Fitting a nanobody to a helical patch on a Frankia DNA-binding protein

This site poses a problem of mixed chemistry. Exposed phenylalanines and leucines favor burial, while the charged residues around them need water or polar partners. A binder has to cover the first group without stranding the second.

The target, a Frankia DNA-binding protein or one domain of it, is: MRGVDTSVLGSGRRRAQFLTDFGRGLAQSRGKDKQALAVLREAERLAPELVRTHPLVRETVAVMLQRARANVGGRDLRGLAYRMGIA

The starting nanobody is: QVQLAESGGGLVQAGGSLRLSCAASGRLSSLYIVGWFRQAPGKERDFVAGILIREGEIYYADSVKGRFTITRDNYKNTLYLQMDSLKPEDTAVYYCKGLRRRLTPDPDGVVWGQGTLVTVSS

The two are predicted to dock like this:
Amino acid sequence: MRGVDTSVLGSGRRRAQFLTDFGRGLAQSRGKDKQALAVLREAERLAPELVRTHPLVRETVAVMLQRARANVGGRDLRGLAYRMGIA
Amino acid sequence: QVQLAESGGGLVQAGGSLRLSCAASGRLSSLYIVGWFRQAPGKERDFVAGILIREGEIYYADSVKGRFTITRDNYKNTLYLQMDSLKPEDTAVYYCKGLRRRLTPDPDGVVWGQGTLVTVSS
């Protein structure tokens, strides 16, 4: 069985890939972490495993966590980091 | 369903300028986001710049901020990427990619073209 269940989970995969690329780009811009987080959470909803295990997204979220000690993105950012296994 | 086509790539000397076009086959308003991405040989695809079509908010990667500018022409349903002060490290194939606002029947809703090559010589 070649992952019949994963074909359903694959729906929206290219959209999630676009959103991760866009969200990572936003996170490279000063003052855009709130927007970056919103975009990355949207990607996570579409393709949870793709986003949560993505090395570059994990790196991006780790950098955002470092910046966010002063409450930017607060609970939502920490929740995403937890689901990715980095917080 | 809308399609996107890039054009305007070419060879330019460092310090020069190019303007890339991203022409939509339908209305730009059918798109939620359009982003410019680039990929140099042997490297991963990088985000360059993007726009939320309805909101008009524009974002740039730090590496291009101040040098690249997105503009739009709603009459032509075309986005432009003005690239000034070009550097050899800007050499890449450039893609415009978009997300459609409607996801029926295609839940991905991603549109993109074949890319346009930009070569910046020293």

The effect of each sequence change is inferred from a computer model, so structures and outcomes alike are computed, not measured. Numbering runs sequentially along each chain, without an antibody scheme. Every mutation is in the binder, and each mutant is compared with the template, the best design so far.

1. In CDR3, L99 rests against target R15, F18 and L19, and L103 against R15. What affinity change is expected from L to I at position 99 and L to P at 103? An increase, and this mutant becomes the template. Both new residues keep the same partners, so contacts don't explain the gain. Proline may stiffen the loop.

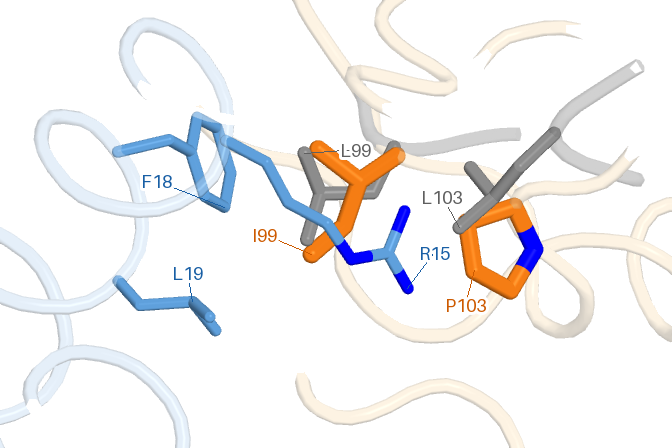
L to I at 99 and L to P at 103 beside target R15, F18 and L19, with old side chains gray, new ones orange and target residues blue. Dashes in these pictures mark polar contacts in a single prediction; the text goes by what most predictions agree on, which may be fewer bonds.

2. L52 in CDR2 has no steady contact, while in CDR3, P107 touches target S11 and D108 hydrogen-bonds to the backbone of target residues 12–15. Do L to F at position 52, P to A at 107 and D to E at 108 make the association less stable? No, it is predicted to be more stable, and all three enter the template. A107 and E108 make no lasting contact here, but F52 meets target F22, an aromatic pairing that may outweigh those losses.

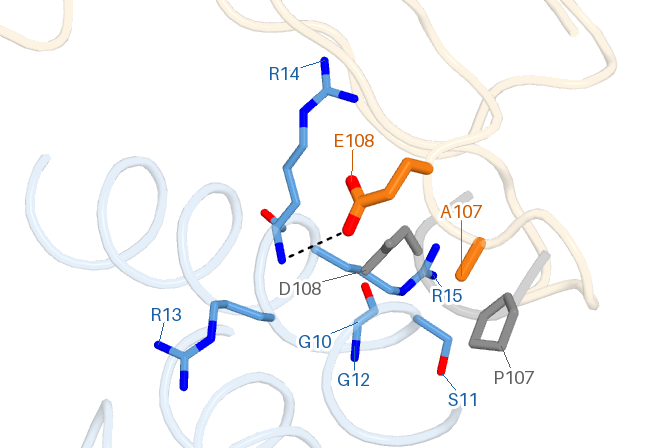
D to E at 108 and P to A at 107 beside target G10 through R15.

3. G35 in CDR1 grazes target F18 and F22, and G50 in CDR2 grazes F22. Is binding preserved with G to A at position 35 and G to T at 50? No, predicted binding falls sharply, and the model finds no reliable arrangement. These glycines may leave room for the target's rings.

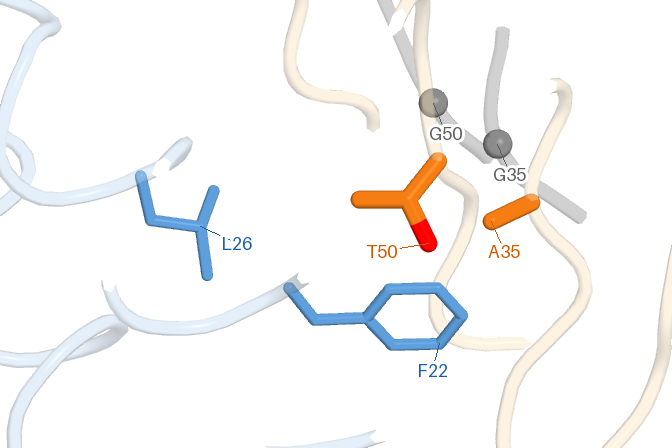
G to T at 50 and G to A at 35 near target F22 and L26.

4. F52 lies against target F22, and R100 in CDR3 forms a backbone hydrogen bond to target R15. Is binding worse or better with F to L at position 52 and R to Y at 100? Worse, by prediction. Y100 keeps the bond, but L52 only brushes F22, suggesting that leucine fills this space less well.

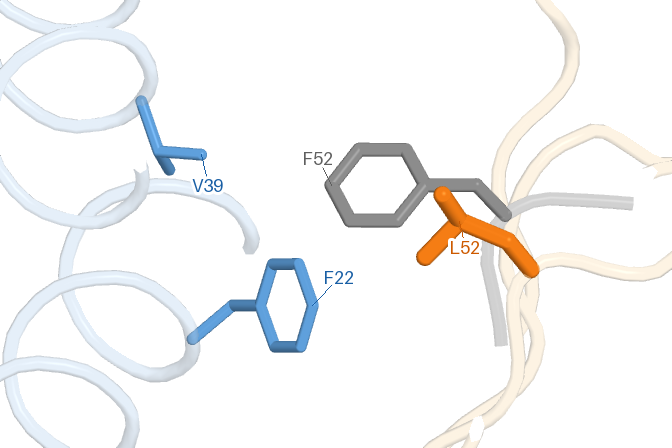
F to L at 52 near target F22 and V39.

5. G35 and G50 both sit lightly against target F22. What affinity change is expected from G to W at position 35 and G to M at 50? A large decrease, with no dependable binding geometry. Such bulky side chains probably take up space that the target helix needs.

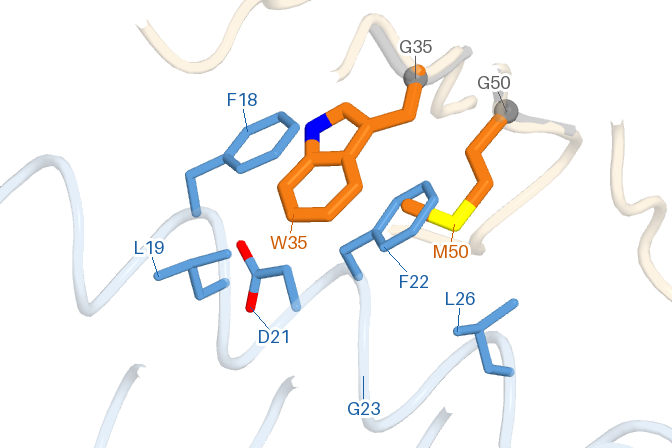
G to W at 35 and G to M at 50, overlaid on the template's pose, near target F18, F22 and L26.

6. F52 contacts target F22, and P103 contacts target R15. Do F to W at position 52 and P to Y at 103 destabilize the association? No, computed stability is about the same, and the template stays. W52 adds target L26 and V39, and Y103 adds S11, G12 and L46. Binder R101 and W112 each lose a contact, perhaps offsetting the extra coverage.

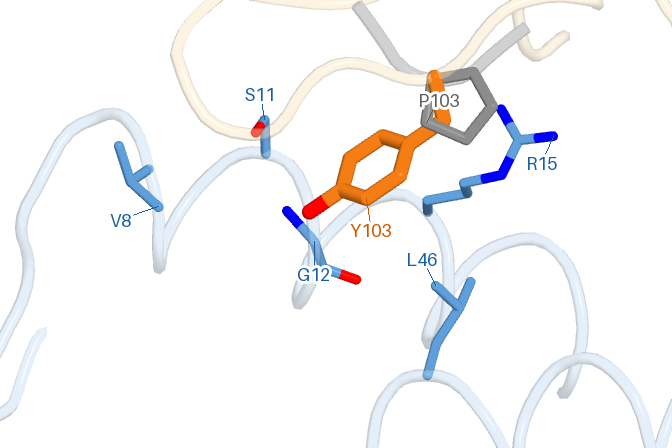
P to Y at 103 among target V8, S11, G12, R15 and L46.

7. Y32 in CDR1 hydrogen-bonds to target E42, and I99 nestles among target R15, F18 and L19. Is binding preserved with Y to R at position 32 and I to R at 99? No, it is predicted to drop steeply, and no convincing complex forms. R99 would bring positive charge into a greasy patch beside another arginine, though either mutation could be responsible.

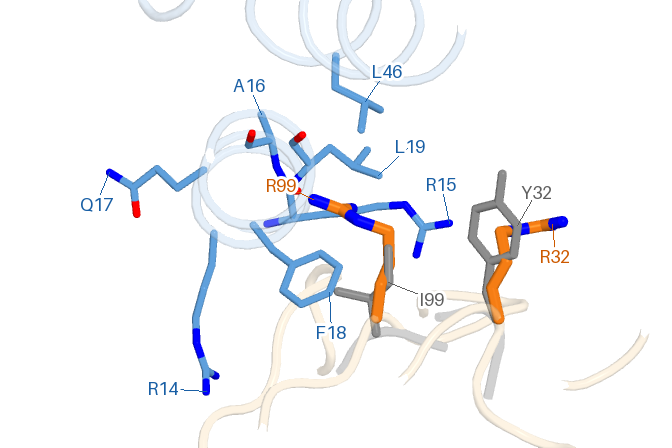
I to R at 99 and Y to R at 32, overlaid on the template's pose, near target R15, F18 and L19.

8. I99 covers target R15, F18 and L19, and R100 bonds to R15 through backbone. Is binding worse or better with I to L at position 99 and R to L at 100? Neither, in the model, so the template stands. Both sets of contacts persist. Leucine resembles isoleucine, and a backbone bond needs no particular side chain.

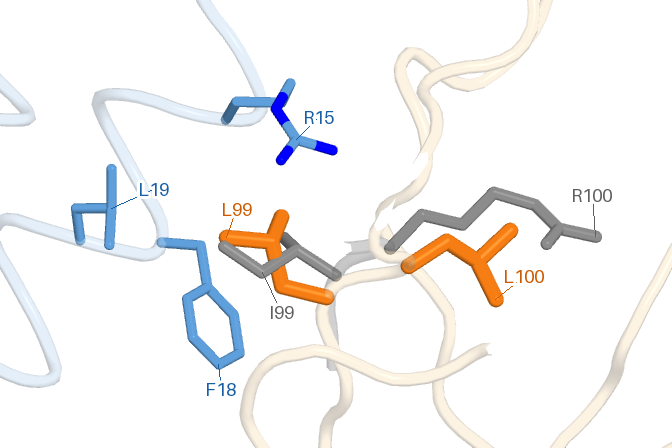
I to L at 99 and R to L at 100 beside target R15, F18 and L19.

9. Y32 bonds to target E42, and G98 in CDR3 skims target F18. What affinity change is expected from Y to D at position 32 and G to V at 98? A large decrease, with no trustworthy placement of the binder. Aspartate could repel E42, and valine could crowd F18.

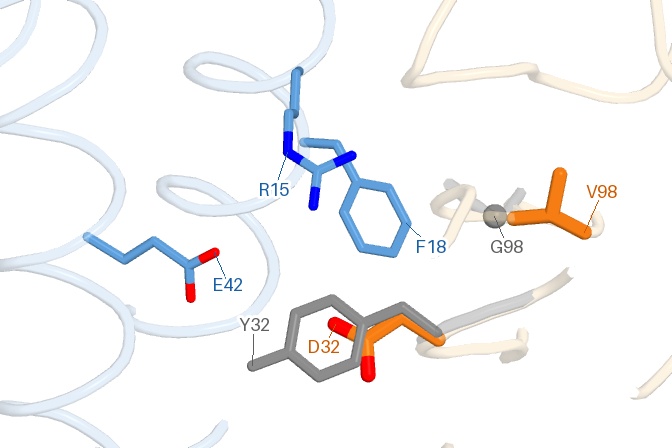
Y to D at 32 and G to V at 98, overlaid on the template's pose, near target R15, F18 and E42.

10. F52 touches target F22, Y59 in CDR2 lies across target L26, K32 and Q35, and P103 meets target R15. Do F to N at position 52, Y to H at 59 and P to L at 103 make the association less stable? Yes, much less, by prediction. H59 and L103 keep their partners, and H59 even hydrogen-bonds to K32. N52, however, lets go of F22, and binder W112 loses target R14 and F18. Lost nonpolar packing is the likely cost.

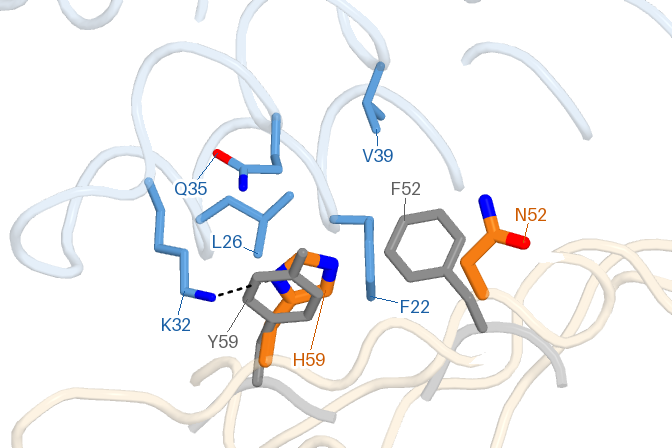
Y to H at 59 and F to N at 52 near target F22, L26, K32, Q35 and V39.

11. Y32 bonds to target E42, while E108 has no persistent partner. Is binding preserved with Y to S at position 32 and E to K at 108? No, modelled binding is greatly reduced, and the binder's placement is uncertain. Serine may be too short to reach E42, and lysine would face the target's run of arginines.

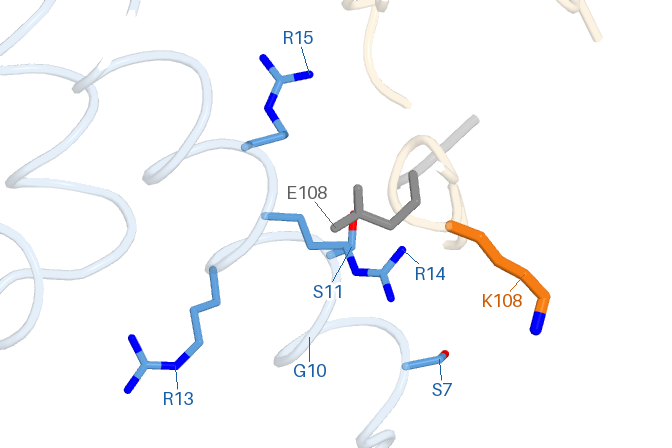
E to K at 108 near target R13, R14 and R15.

12. Y32 bonds to target E42, G35 grazes target F18 and F22, and Y59 covers target L26, K32 and Q35. Is binding worse or better with Y to A at position 32, G to E at 35 and Y to N at 59? Far worse, by prediction, with no reliable complex. Losing two rings and pushing a charge against phenylalanines could each contribute.

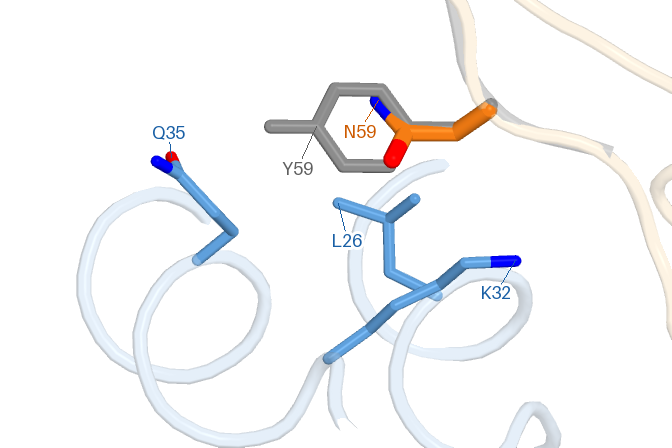
Y to N at 59, overlaid on the template's pose, near target L26, K32 and Q35.

13. G35 skims target F18 and F22, F52 rests on F22, and R100 has its backbone bond to target R15. What affinity change is expected from G to L at position 35, F to Y at 52 and R to N at 100? A large decrease. Y52 and N100 keep their contacts and L35 presses on both rings, but the binder shifts and I99 loses target L19. Leucine may act as a wedge.

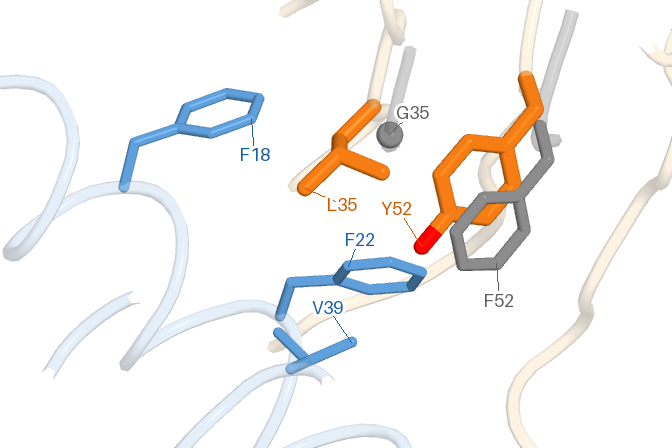
F to Y at 52 and G to L at 35 near target F18, F22 and V39.

14. In CDR3, R102 brushes target R15, and A107 has no steady partner. Do R to L at position 102 and A to D at 107 destabilize the association? No, predicted stability hardly changes, and the template is kept. L102 makes no stable contact, D107 gains a backbone bond to target R14, and binder E108 engages target residues 12, 13 and 15. W112 loses R14 and F18, so the changes may cancel.

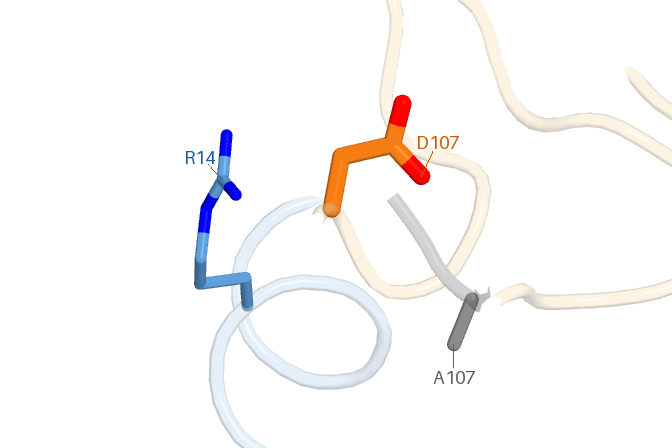
A to D at 107 beside target R14, with the template overlaid on the mutant's pose.

15. In CDR3, K97 lies against target F18, R101 has a backbone bond to target R15, and A107 is free. Is binding preserved with K to D at position 97, R to K at 101 and A to V at 107? No, it is predicted to weaken. D97 still touches F18 and V107 stays free, but K101 loses the bond. Aspartate may also sit poorly near target D21.

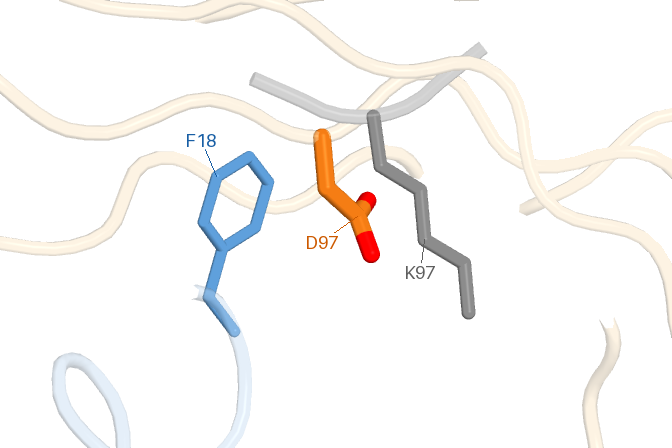
K to D at 97 beside target F18.

16. G35 grazes target F18 and F22, and I99 covers target R15, F18 and L19. Is binding worse or better with G to Y at position 35 and I to V at 99? Much worse, in the model, which settles on no credible pose. Valine trims only one carbon, so crowding by tyrosine seems the likelier cause.

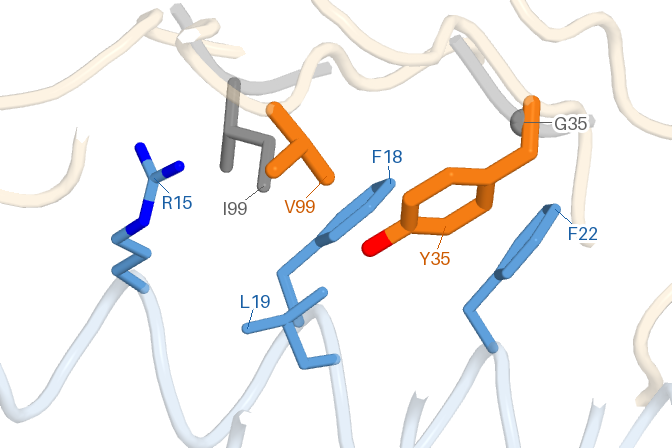
I to V at 99 and G to Y at 35, overlaid on the template's pose, near target R15, F18, L19 and F22.

17. Y59 spans target L26, K32 and Q35, and R100 bonds through backbone to target R15. What affinity change is expected from Y to F at position 59 and R to L at 100? An increase, and this mutant becomes the template. L100 keeps the bond, and F59 keeps L26 and K32. Binder E57 gains a salt bridge to K32 and a hydrogen bond to Q35, perhaps because removing the hydroxyl makes room.

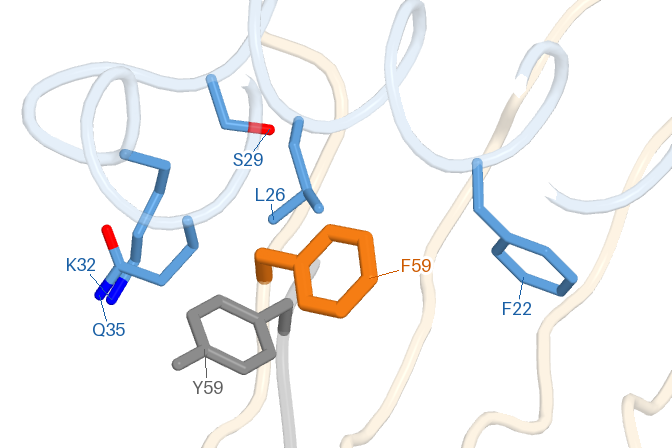
Y to F at 59 near target L26, K32 and Q35.

18. F59 rests on target L26 and K32, I99 touches target R15, F18, L19 and F22, and G109 in CDR3 has a backbone bond to R15. Do F to L at position 59, I to F at 99 and G to V at 109 make the association less stable? Yes, far less, by prediction, and no clear binding mode emerges. Phenylalanine may overfill position 99, or valine may distort the loop.

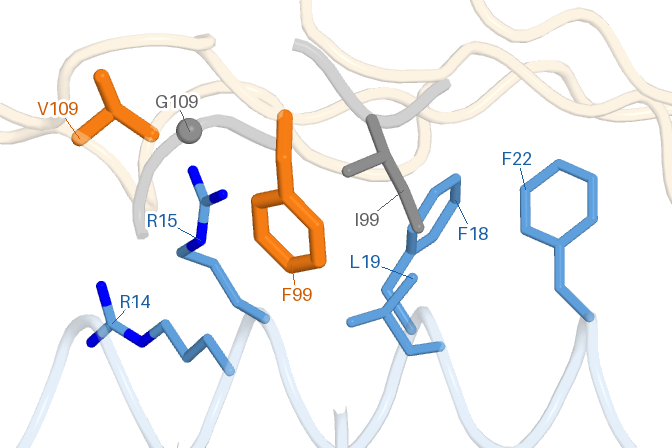
I to F at 99 and G to V at 109 near target R14, R15, F18, L19 and F22.

19. F59 contacts target L26 and K32, and A107 skims target G12 and R15. Is binding preserved with F to Y at position 59 and A to L at 107? No, computed binding is reduced. Y59 keeps both partners and L107 makes only glancing contacts, but binder E57 loses target K32 and Q35. This supports the idea that the hydroxyl hinders E57, though neither mutation is tested alone.

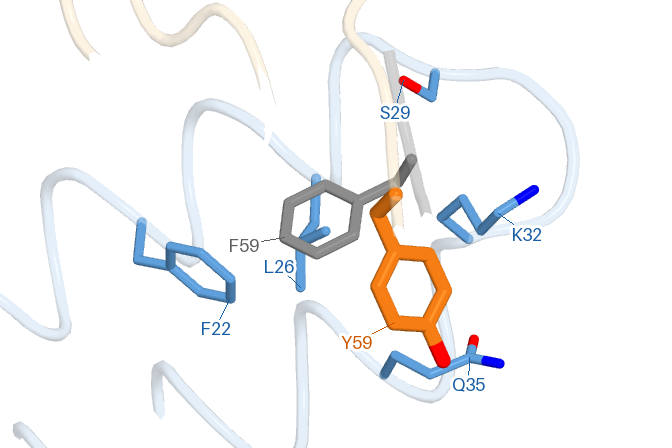
F to Y at 59 near target L26, K32 and Q35.

The best design is mutant 17, which carries F52, F59, I99, L100, P103, A107 and E108. It is predicted to bind far better than the start, with moderate confidence in the modelled interface.

Its sequence is: QVQLAESGGGLVQAGGSLRLSCAASGRLSSLYIVGWFRQAPGKERDFVAGIFIREGEIFYADSVKGRFTITRDNYKNTLYLQMDSLKPEDTAVYYCKGILRRPTPDAEGVVWGQGTLVTVSS

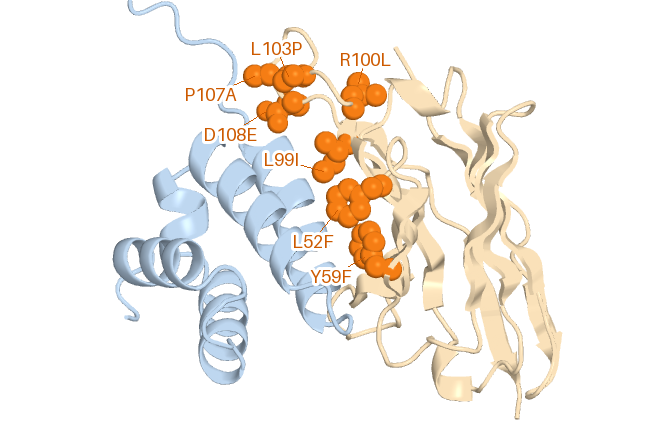
The final complex, with the target pale blue, the binder pale orange and side chains that differ from the start as orange spheres.

The predictions favor nonpolar cover for target F18, L19, F22 and L26. That means isoleucine or leucine at binder position 99, a large nonpolar ring at 52 and phenylalanine at 59, supported by binder I33, F37, V110 and W112. Around this core, binder R45 and K97 pair with target D21, and binder E57 with target K32. Target residues 12–15 are held largely through backbone hydrogen bonds involving binder L100, E108 and G109, with an acidic side chain suiting 108.

The predictions argue against replacing binder G35, G50, G98 or Y32, and against positive charge at 99 or 108 or negative charge at 97. Because every mutant combines mutations, these warnings are inferences. Extra contacts alone do not raise predicted affinity, and this target appears to need room for its rings as much as it needs cover for them.